The target was the cytotoxic translational repressor of a bacterial toxin-antitoxin stability system.

Target sequence: MNWTIKITNKAAKQVDKLPKSAKATLLLLLRDIERNGPSTSGSWKNYGKLKGMIGDKRHCHLMKGKPTYVCCWEVIDKQVKLIEVYYVGTHEKAPY

Starting binder sequence: QYVTFRESSWFQLLLRVVESFESSNIKNEKELEEFIDKAAKSAKKYAKELGISEKDAYELIKKVVKKLFERRIEEENQ

Computed backbone of the complex, before any changes:
Amino acid sequence: MNWTIKITNKAAKQVDKLPKSAKATLLLLLRDIERNGPSTSGSWKNYGKLKGMIGDKRHCHLMKGKPTYVCCWEVIDKQVKLIEVYYVGTHEKAPY
Amino acid sequence: QYVTFRESSWFQLLLRVVESFESSNIKNEKELEEFIDKAAKSAKKYAKELGISEKDAYELIKKVVKKLFERRIEEENQ
């Protein structure tokens, strides 16, 4: 059974503004999370858990270069396999 | 206030392209170019549904498929 990924309305609008290369990477990242779960360190560089935050929050870089784009998600519930993407944007403005 | 990944309109369209590629046995650049050309024929429909230009829809499809191809080649070399 696949993981369910919710995308907040704010994050969805951020996705619309991504460069094409970052959008392509984001699609493949979310597809991998959907199939394999929120832990993607084997397949994805610059994946990590965000320490010091409330909740199980994680991030991954979406493309090389300047600016660096990131996706942030939270693991809401491992039993029902639910994840929420709450930020898609530049590393500089990321909420961490 | 959210949408799910699978029900997002532009992810949903691109997911169909991804699933078609994953079902294929494409292993060389000639077959890859042919696949991209076939997927891009739907670009006009995708552009209308996404509210983006046809060129942007084509380029997004191309980037996604090329990344999938690169992953397949890397996996076969391990």
């Amino acid at each position: 059974m696949n993981w369910t990924i919710k995308i907040t309305n704010k994050a969805a609008k951020q996705v619309d503004k991504l460069p094409k290369s970052a959008k392509a990477t984001l699609l493949l990242l979310l597809r991998d999370i959907e199939r394999n779960g929120p832990s993607t360190s084997g397949s994805w560089k610059n994946y990590g858990k965000l320490k010091g935050m409330i909740g199980d929050k994680r991030h991954c870089h979406l493309m090389k270069g300047k600016p660096t784009y990131v996706c942030c998600w939270e693991v809401i519930d491992k039993q029902v396999k639910l994840i929420e993407v709450y930020y898609v944007g530049t590393h500089e403005k990321a909420p961490y | 206030q959210y949408v799910t990944f699978r029900e997002s309109s532009w992810f949903q369209l691109l997911l169909r392209v991804v699933e078609s590629f994953e079902s294929s046995n494409i292993k060389n650049e000639k077959e890859l170019e042919e696949f991209i050309d076939k997927a891009a024929k739907s670009a006009k429909k995708y552009a209308k549904e996404l509210g983006i230009s046809e060129k942007d829809a084509y380029e997004l499809i191309k980037k996604v498929v090329k990344k999938l191809f690169e992953r397949r080649i890397e996996e076969e070399n391990q």

All structures were predicted, and every judgement of binding came from calculations on their interfaces rather than from measurement.

## Design 1

F5Q/L15V/L60Y was strongly disfavored by the calculation, and no reliable complex emerged. The binder's Phe5, in the N-terminal loop, had rested against target Ile5, Leu27, Leu30, Arg31 and Glu34. Polar glutamine probably suited this largely nonpolar patch poorly, although binder Leu15 (against target Leu27) and Leu60 (against target Lys23 and Ala24) were replaced too.

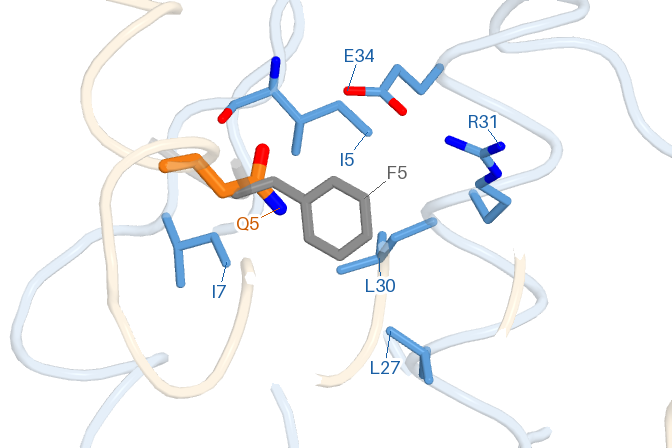
F5Q superimposed on the earlier pose near target Ile5, Leu27 and Leu30, with the old side chain gray, the new one orange and target residues blue. Only one of the repeated predictions is pictured each time, with dashes for its possible hydrogen bonds; a bond that most other predictions lack is treated as absent in the text.

## Design 2

Y2W/W10Y/L14M was predicted to be tolerated, with essentially no change. Binder Trp2 still lay against target Lys6, and Met14 against target Leu27, while position 10 in helix 1 exchanged target Lys23 for Asp16. Each side chain kept its aromatic or nonpolar character, which may explain the neutral result. The starting binder remained the working design.

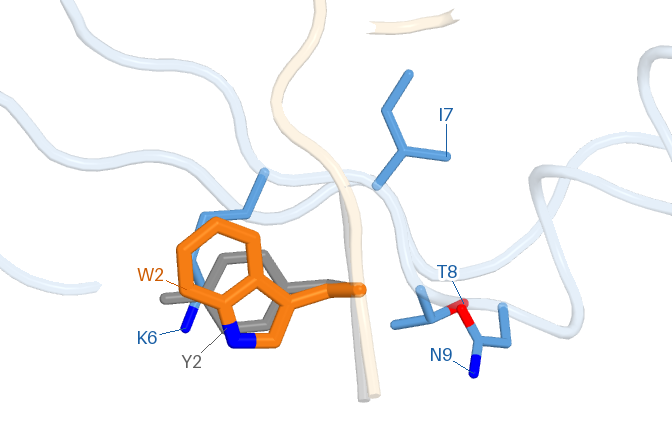
Y2W beside target Lys6, Ile7, Thr8 and Asn9.

## Design 3

Y2F/L14I/E22D was expected to reduce affinity sharply and gave no dependable binding mode. Binder Glu22, in helix 1, had formed salt bridges with target Arg31 and Arg35, which the shorter aspartate might struggle to reach. The other mutations removed a hydroxyl near target Lys6 and altered the branching against target Leu27, so the cause stayed uncertain.

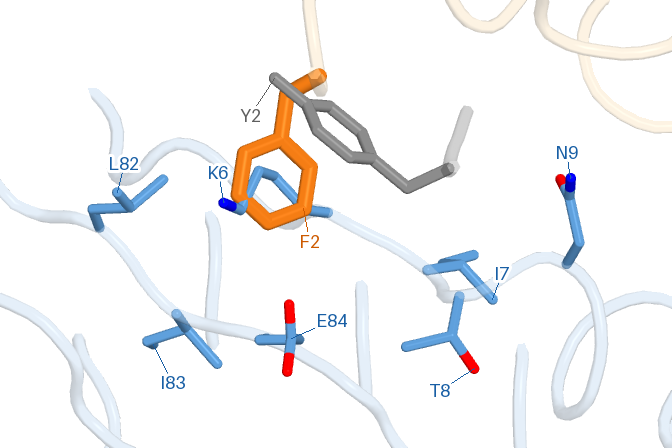
Y2F overlaid on the earlier pose near target Lys6, Thr8 and Glu84.

## Design 4

The calculation heavily disfavored F5G/W10I/L68I and could not place the binder with confidence. Glycine removed the side chain that had covered target Ile5, Leu27 and Leu30, and probably loosened the loop. Isoleucines at binder positions 10 and 68 might also have disturbed packing against target Lys23 and Leu28, respectively.

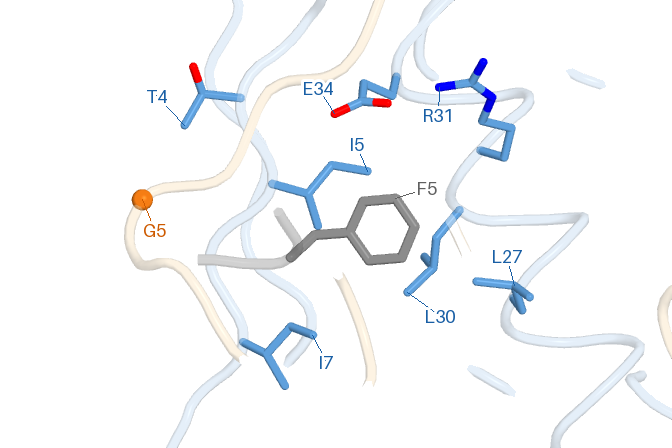
F5G mapped onto the earlier pose beside target Ile5, Leu27 and Leu30.

## Design 5

F11L/V18A/V64L was predicted to be highly advantageous and became the working design. In helix 1, binder Leu11 kept the contact with target Leu27 but gave up those with Ile7 and Leu26, and Ala18, like the valine, only grazed target Leu27 and Arg31. In helix 3, Leu64 retained target Ala24 and Leu27.

Elsewhere, binder Gln1, Tyr2 and Trp10 gained contacts with target Asn9, Thr8 and Asp16, respectively, while Arg6 and Leu60 lost some packing. The resized side chains may have let the helices settle better, but the contacts did not clearly explain so large a gain.

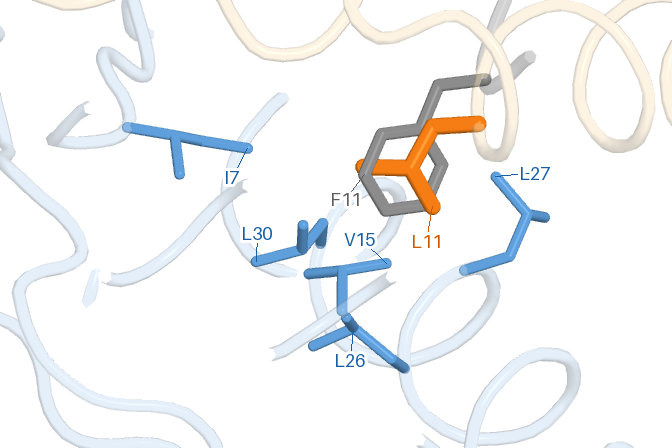
F11L among target Ile7, Val15, Leu26, Leu27 and Leu30.

## Design 6

Q1L/V3L/A18R was predicted to be severely damaging, leaving the complex ill defined. Binder Gln1 and Val3 had made backbone hydrogen bonds with target Asn9 and Ile7, which new side chains need not break. Arg18, however, brought bulk and positive charge close to target Arg31, a plausible source of repulsion.

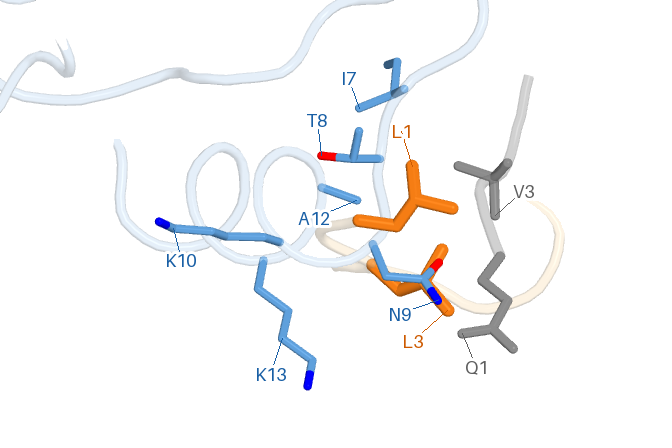
Q1L and V3L superimposed on the earlier pose along target Ile7, Thr8 and Asn9.

## Design 7

A steep loss of affinity was expected for F5Y/E22N/R71K, for which no trustworthy pose was found. Tyrosine added a hydroxyl to the binder ring lying against target Ile5, Leu27 and Leu30. Asn22 lacked the charge that had paired with target Arg31 and Arg35, and Lys71 shortened the helix 3 side chain that had reached target Asp32. Any of these could have contributed.

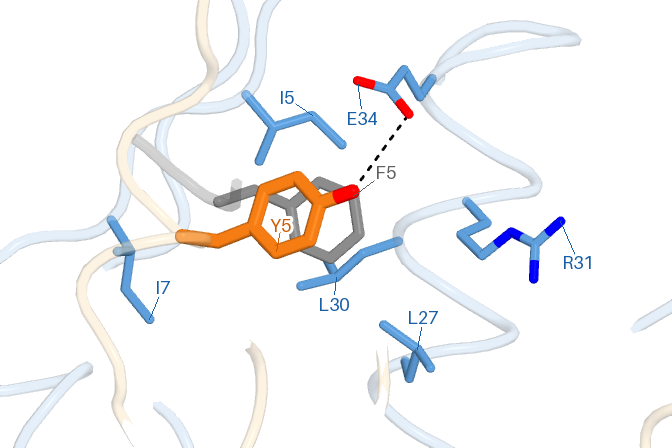
F5Y near target Ile5, Leu27, Leu30 and Glu34.

## Design 8

Y2E/F5Y/E22R was strongly disfavored by the calculation, with the binder's placement unresolved. Binder Arg22 reversed the charge facing target Arg31 and Arg35, probably turning attraction into repulsion, and Glu2 removed the ring lying on target Lys6 and Thr8. Because F5Y again came with the loss of Glu22, its own effect could not be separated.

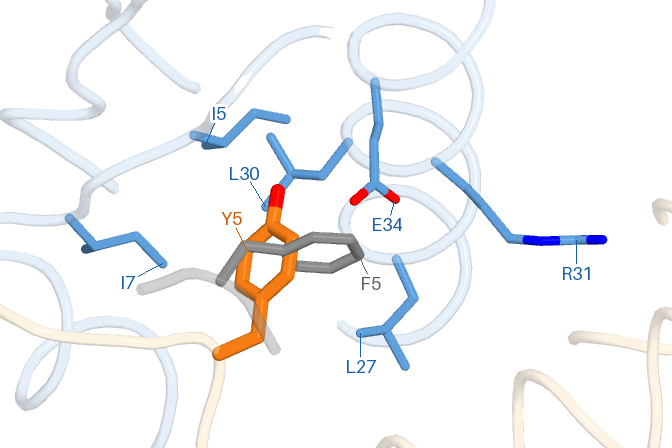
F5Y with target Ile7, Leu27, Leu30 and Arg31.

## Design 9

F5I/S8I was expected to enhance affinity and was carried forward. Binder Ile5 kept packing against target Ile5, Leu30 and Glu34, although it lost target Leu27, Arg31 and the backbone hydrogen bond. Where Ser8 had made no lasting contact, binder Ile8 met target Ile7, Ala12 and Val15, and binder Trp10 shifted its packing from target Asp16 to Val15. Covering this additional nonpolar surface probably outweighed the losses, though neither mutation was tested alone.

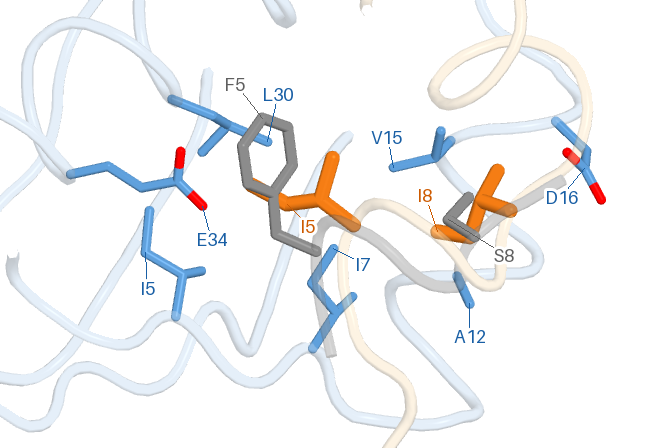
F5I and S8I beside target Ile5, Ile7, Ala12, Val15 and Leu30.

## Design 10

I5R/K63T was predicted to be very damaging. Binder Arg5 formed a salt bridge with target Glu34 but left target Ile5, and binder Ile8 lost target Ile7. In helix 3, position 63 traded target Lys20 and Ser21 for Ala24. The new ion pair apparently could not compensate for the lost packing.

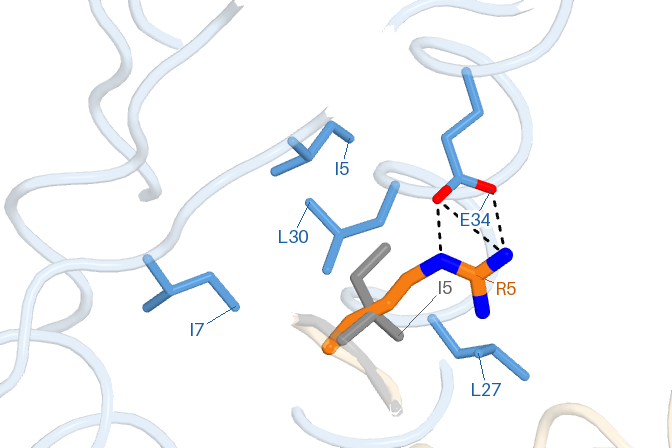
I5R near target Ile5, Leu30 and Glu34.

## Design 11

The calculation disfavored V3T/I8L by a wide margin. Binder Thr3 preserved the backbone hydrogen bond with target Ile7, but Leu8 lost that residue and merely brushed target Ala12 and Val15. Binder Ile5 regained its backbone bond and Leu15 packed against target Leu27, to no avail. Position 8 therefore seemed to depend on shape as well as hydrophobicity, although the more polar Thr3 may have shared responsibility.

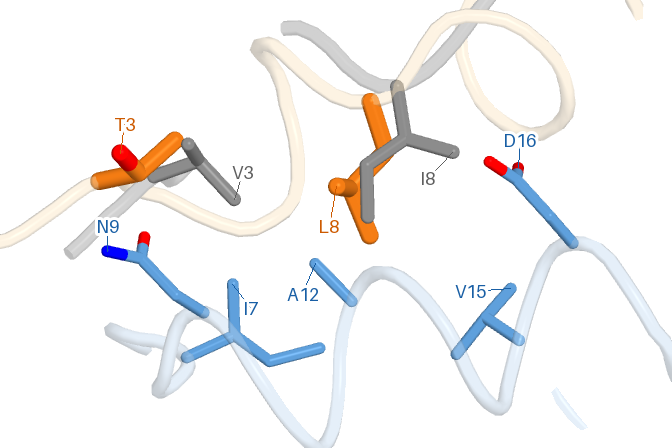
V3T and I8L alongside target Ile7, Ala12 and Val15.

## Design 12

Y2R/L60I was expected to reduce affinity greatly. Binder Arg2 stayed against target Lys6 and added a salt bridge with target Glu84, while Ile60 kept target Lys20 and Lys23. The loop gained contacts along target Ile5 to Ile7, though binder Ile5 lost target Glu34. These contacts did not account for the decline.

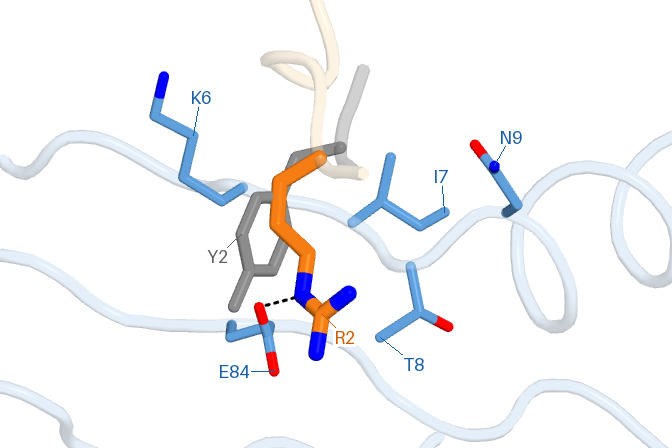
Y2R with target Lys6, Thr8 and Glu84.

## Design 13

W10V/E19D/K63I was favored by the calculation and became the working design. Binder Val10 retained target Lys23 but surrendered packing on Val15 and a hydrogen bond to Asp16, while neighboring Leu11 gained target Val15 and Leu26. Asp19 formed a salt bridge with target Arg31, which the glutamate had scarcely reached.

Binder Ile63 remained against target Lys20 and Ser21, and binder Glu59 gained a salt bridge with that lysine. Removing a positive charge beside target Lys20 may have helped, but the gain belonged to the mutations together.

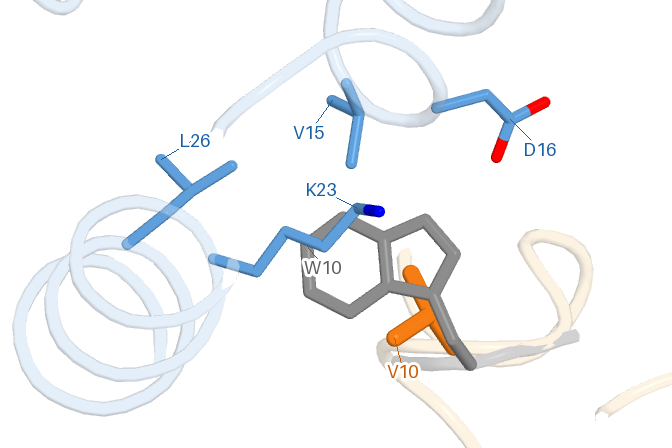
W10V near target Val15, Asp16, Lys23 and Leu26.

## Design 14

V3I/A18D was predicted to be highly damaging and yielded no credible complex. Binder Val3 had both hydrogen-bonded to and packed against target Ile7, and Ala18 now lay against target Arg31. Aspartate offered a complementary charge, but it fared poorly here, as arginine had earlier, suggesting little room for a larger, charged group. Both designs also enlarged position 3, an equally possible cause.

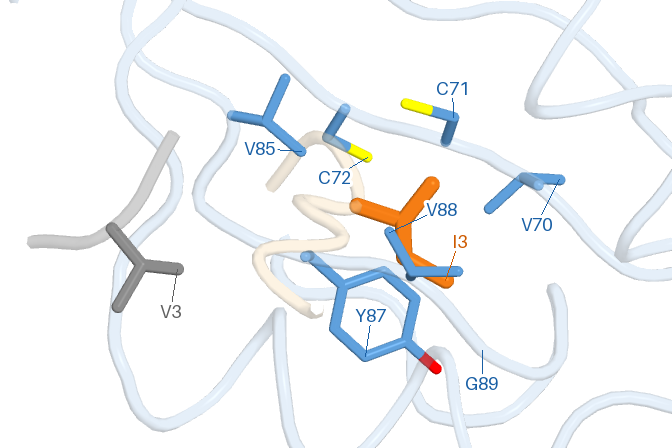
V3I overlaid on the earlier pose, with target Val70, Cys72, Val85 and Tyr87.

## Design 15

I5M/I8N/L15D was expected to lower affinity substantially, and the binder adopted a different pose. Binder Met5 left target Ile5, Leu30 and Glu34 for Val15, and Asn8 made no persistent contact. Binder Asp15 formed a salt bridge with target Arg31 but lost the packing on target Leu27. Making nonpolar anchors polar probably undermined the original arrangement.

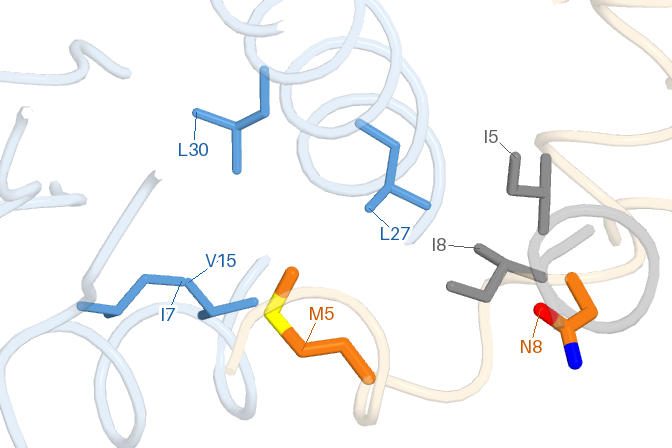
I5M and I8N near target Ile7, Val15, Leu27 and Leu30, with the old binder superimposed on the new pose.

## Design 16

V3F/E22D/L64F was heavily disfavored by the calculation, and the binding mode became uncertain. Aromatic rings might have crowded binder position 3 against target Ile7 and position 64 against target Ala24 and Leu28. Asp22 again shortened the reach toward target Arg31 and Arg35.

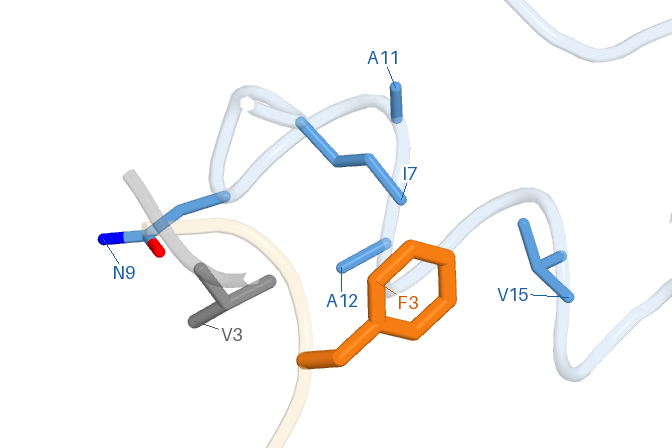
V3F mapped onto the earlier pose beside target Ile7, Asn9 and Ala12.

## The resulting binder

Design 13 was the best overall, carrying F5I/S8I/W10V/F11L/V18A/E19D/K63I/V64L. Its interface was predicted with confidence, and it was expected to bind far better than the starting binder.

Final sequence: QYVTIREISVLQLLLRVADSFESSNIKNEKELEEFIDKAAKSAKKYAKELGISEKDAYELIKILVKKLFERRIEEENQ

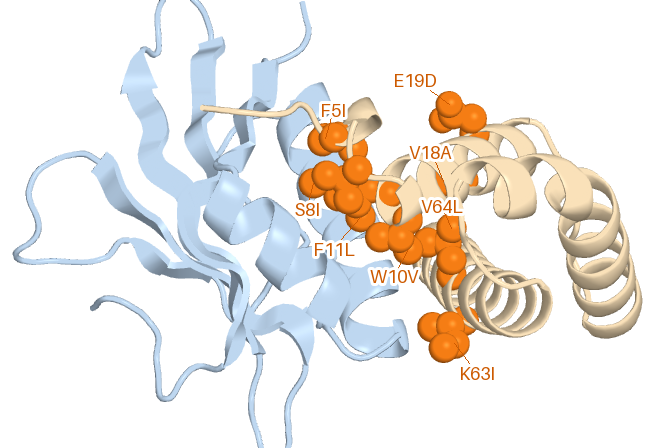
The final complex, with the target pale blue, the binder pale orange and side chains that differ from the start as orange spheres.

## What the predictions favored

The predictions favored a binder loop whose backbone paired with target Ile7 and Asn9, with an aromatic residue at position 2, valine at 3, and isoleucines at 5 and 8 covering target Ile5, Ile7, Ala12, Val15 and Leu30. On the helices, they favored moderately sized aliphatic residues: binder Leu11, Leu14 and Leu15 around target Leu27, Leu64 and Leu68 against target Leu28, Val10, Leu60 and Ile63 along target Lys20 to Lys23, and a small Ala18 beside target Arg31.

Complementary charges bordered this packing. Binder Asp19 paired with target Arg31, Glu22 with Arg31 and Arg35, Asp56 and Glu59 with Lys20, and Arg71 with Asp32.

The changes to avoid, all inferred from combined mutations, were polar residues at binder positions 5, 8 and 15, leucine at 8, larger side chains at 3 and 18, and shortening, neutralizing or reversing Glu22. No design that gained a salt bridge by giving up a nonpolar anchor at position 5 or 15 was favored.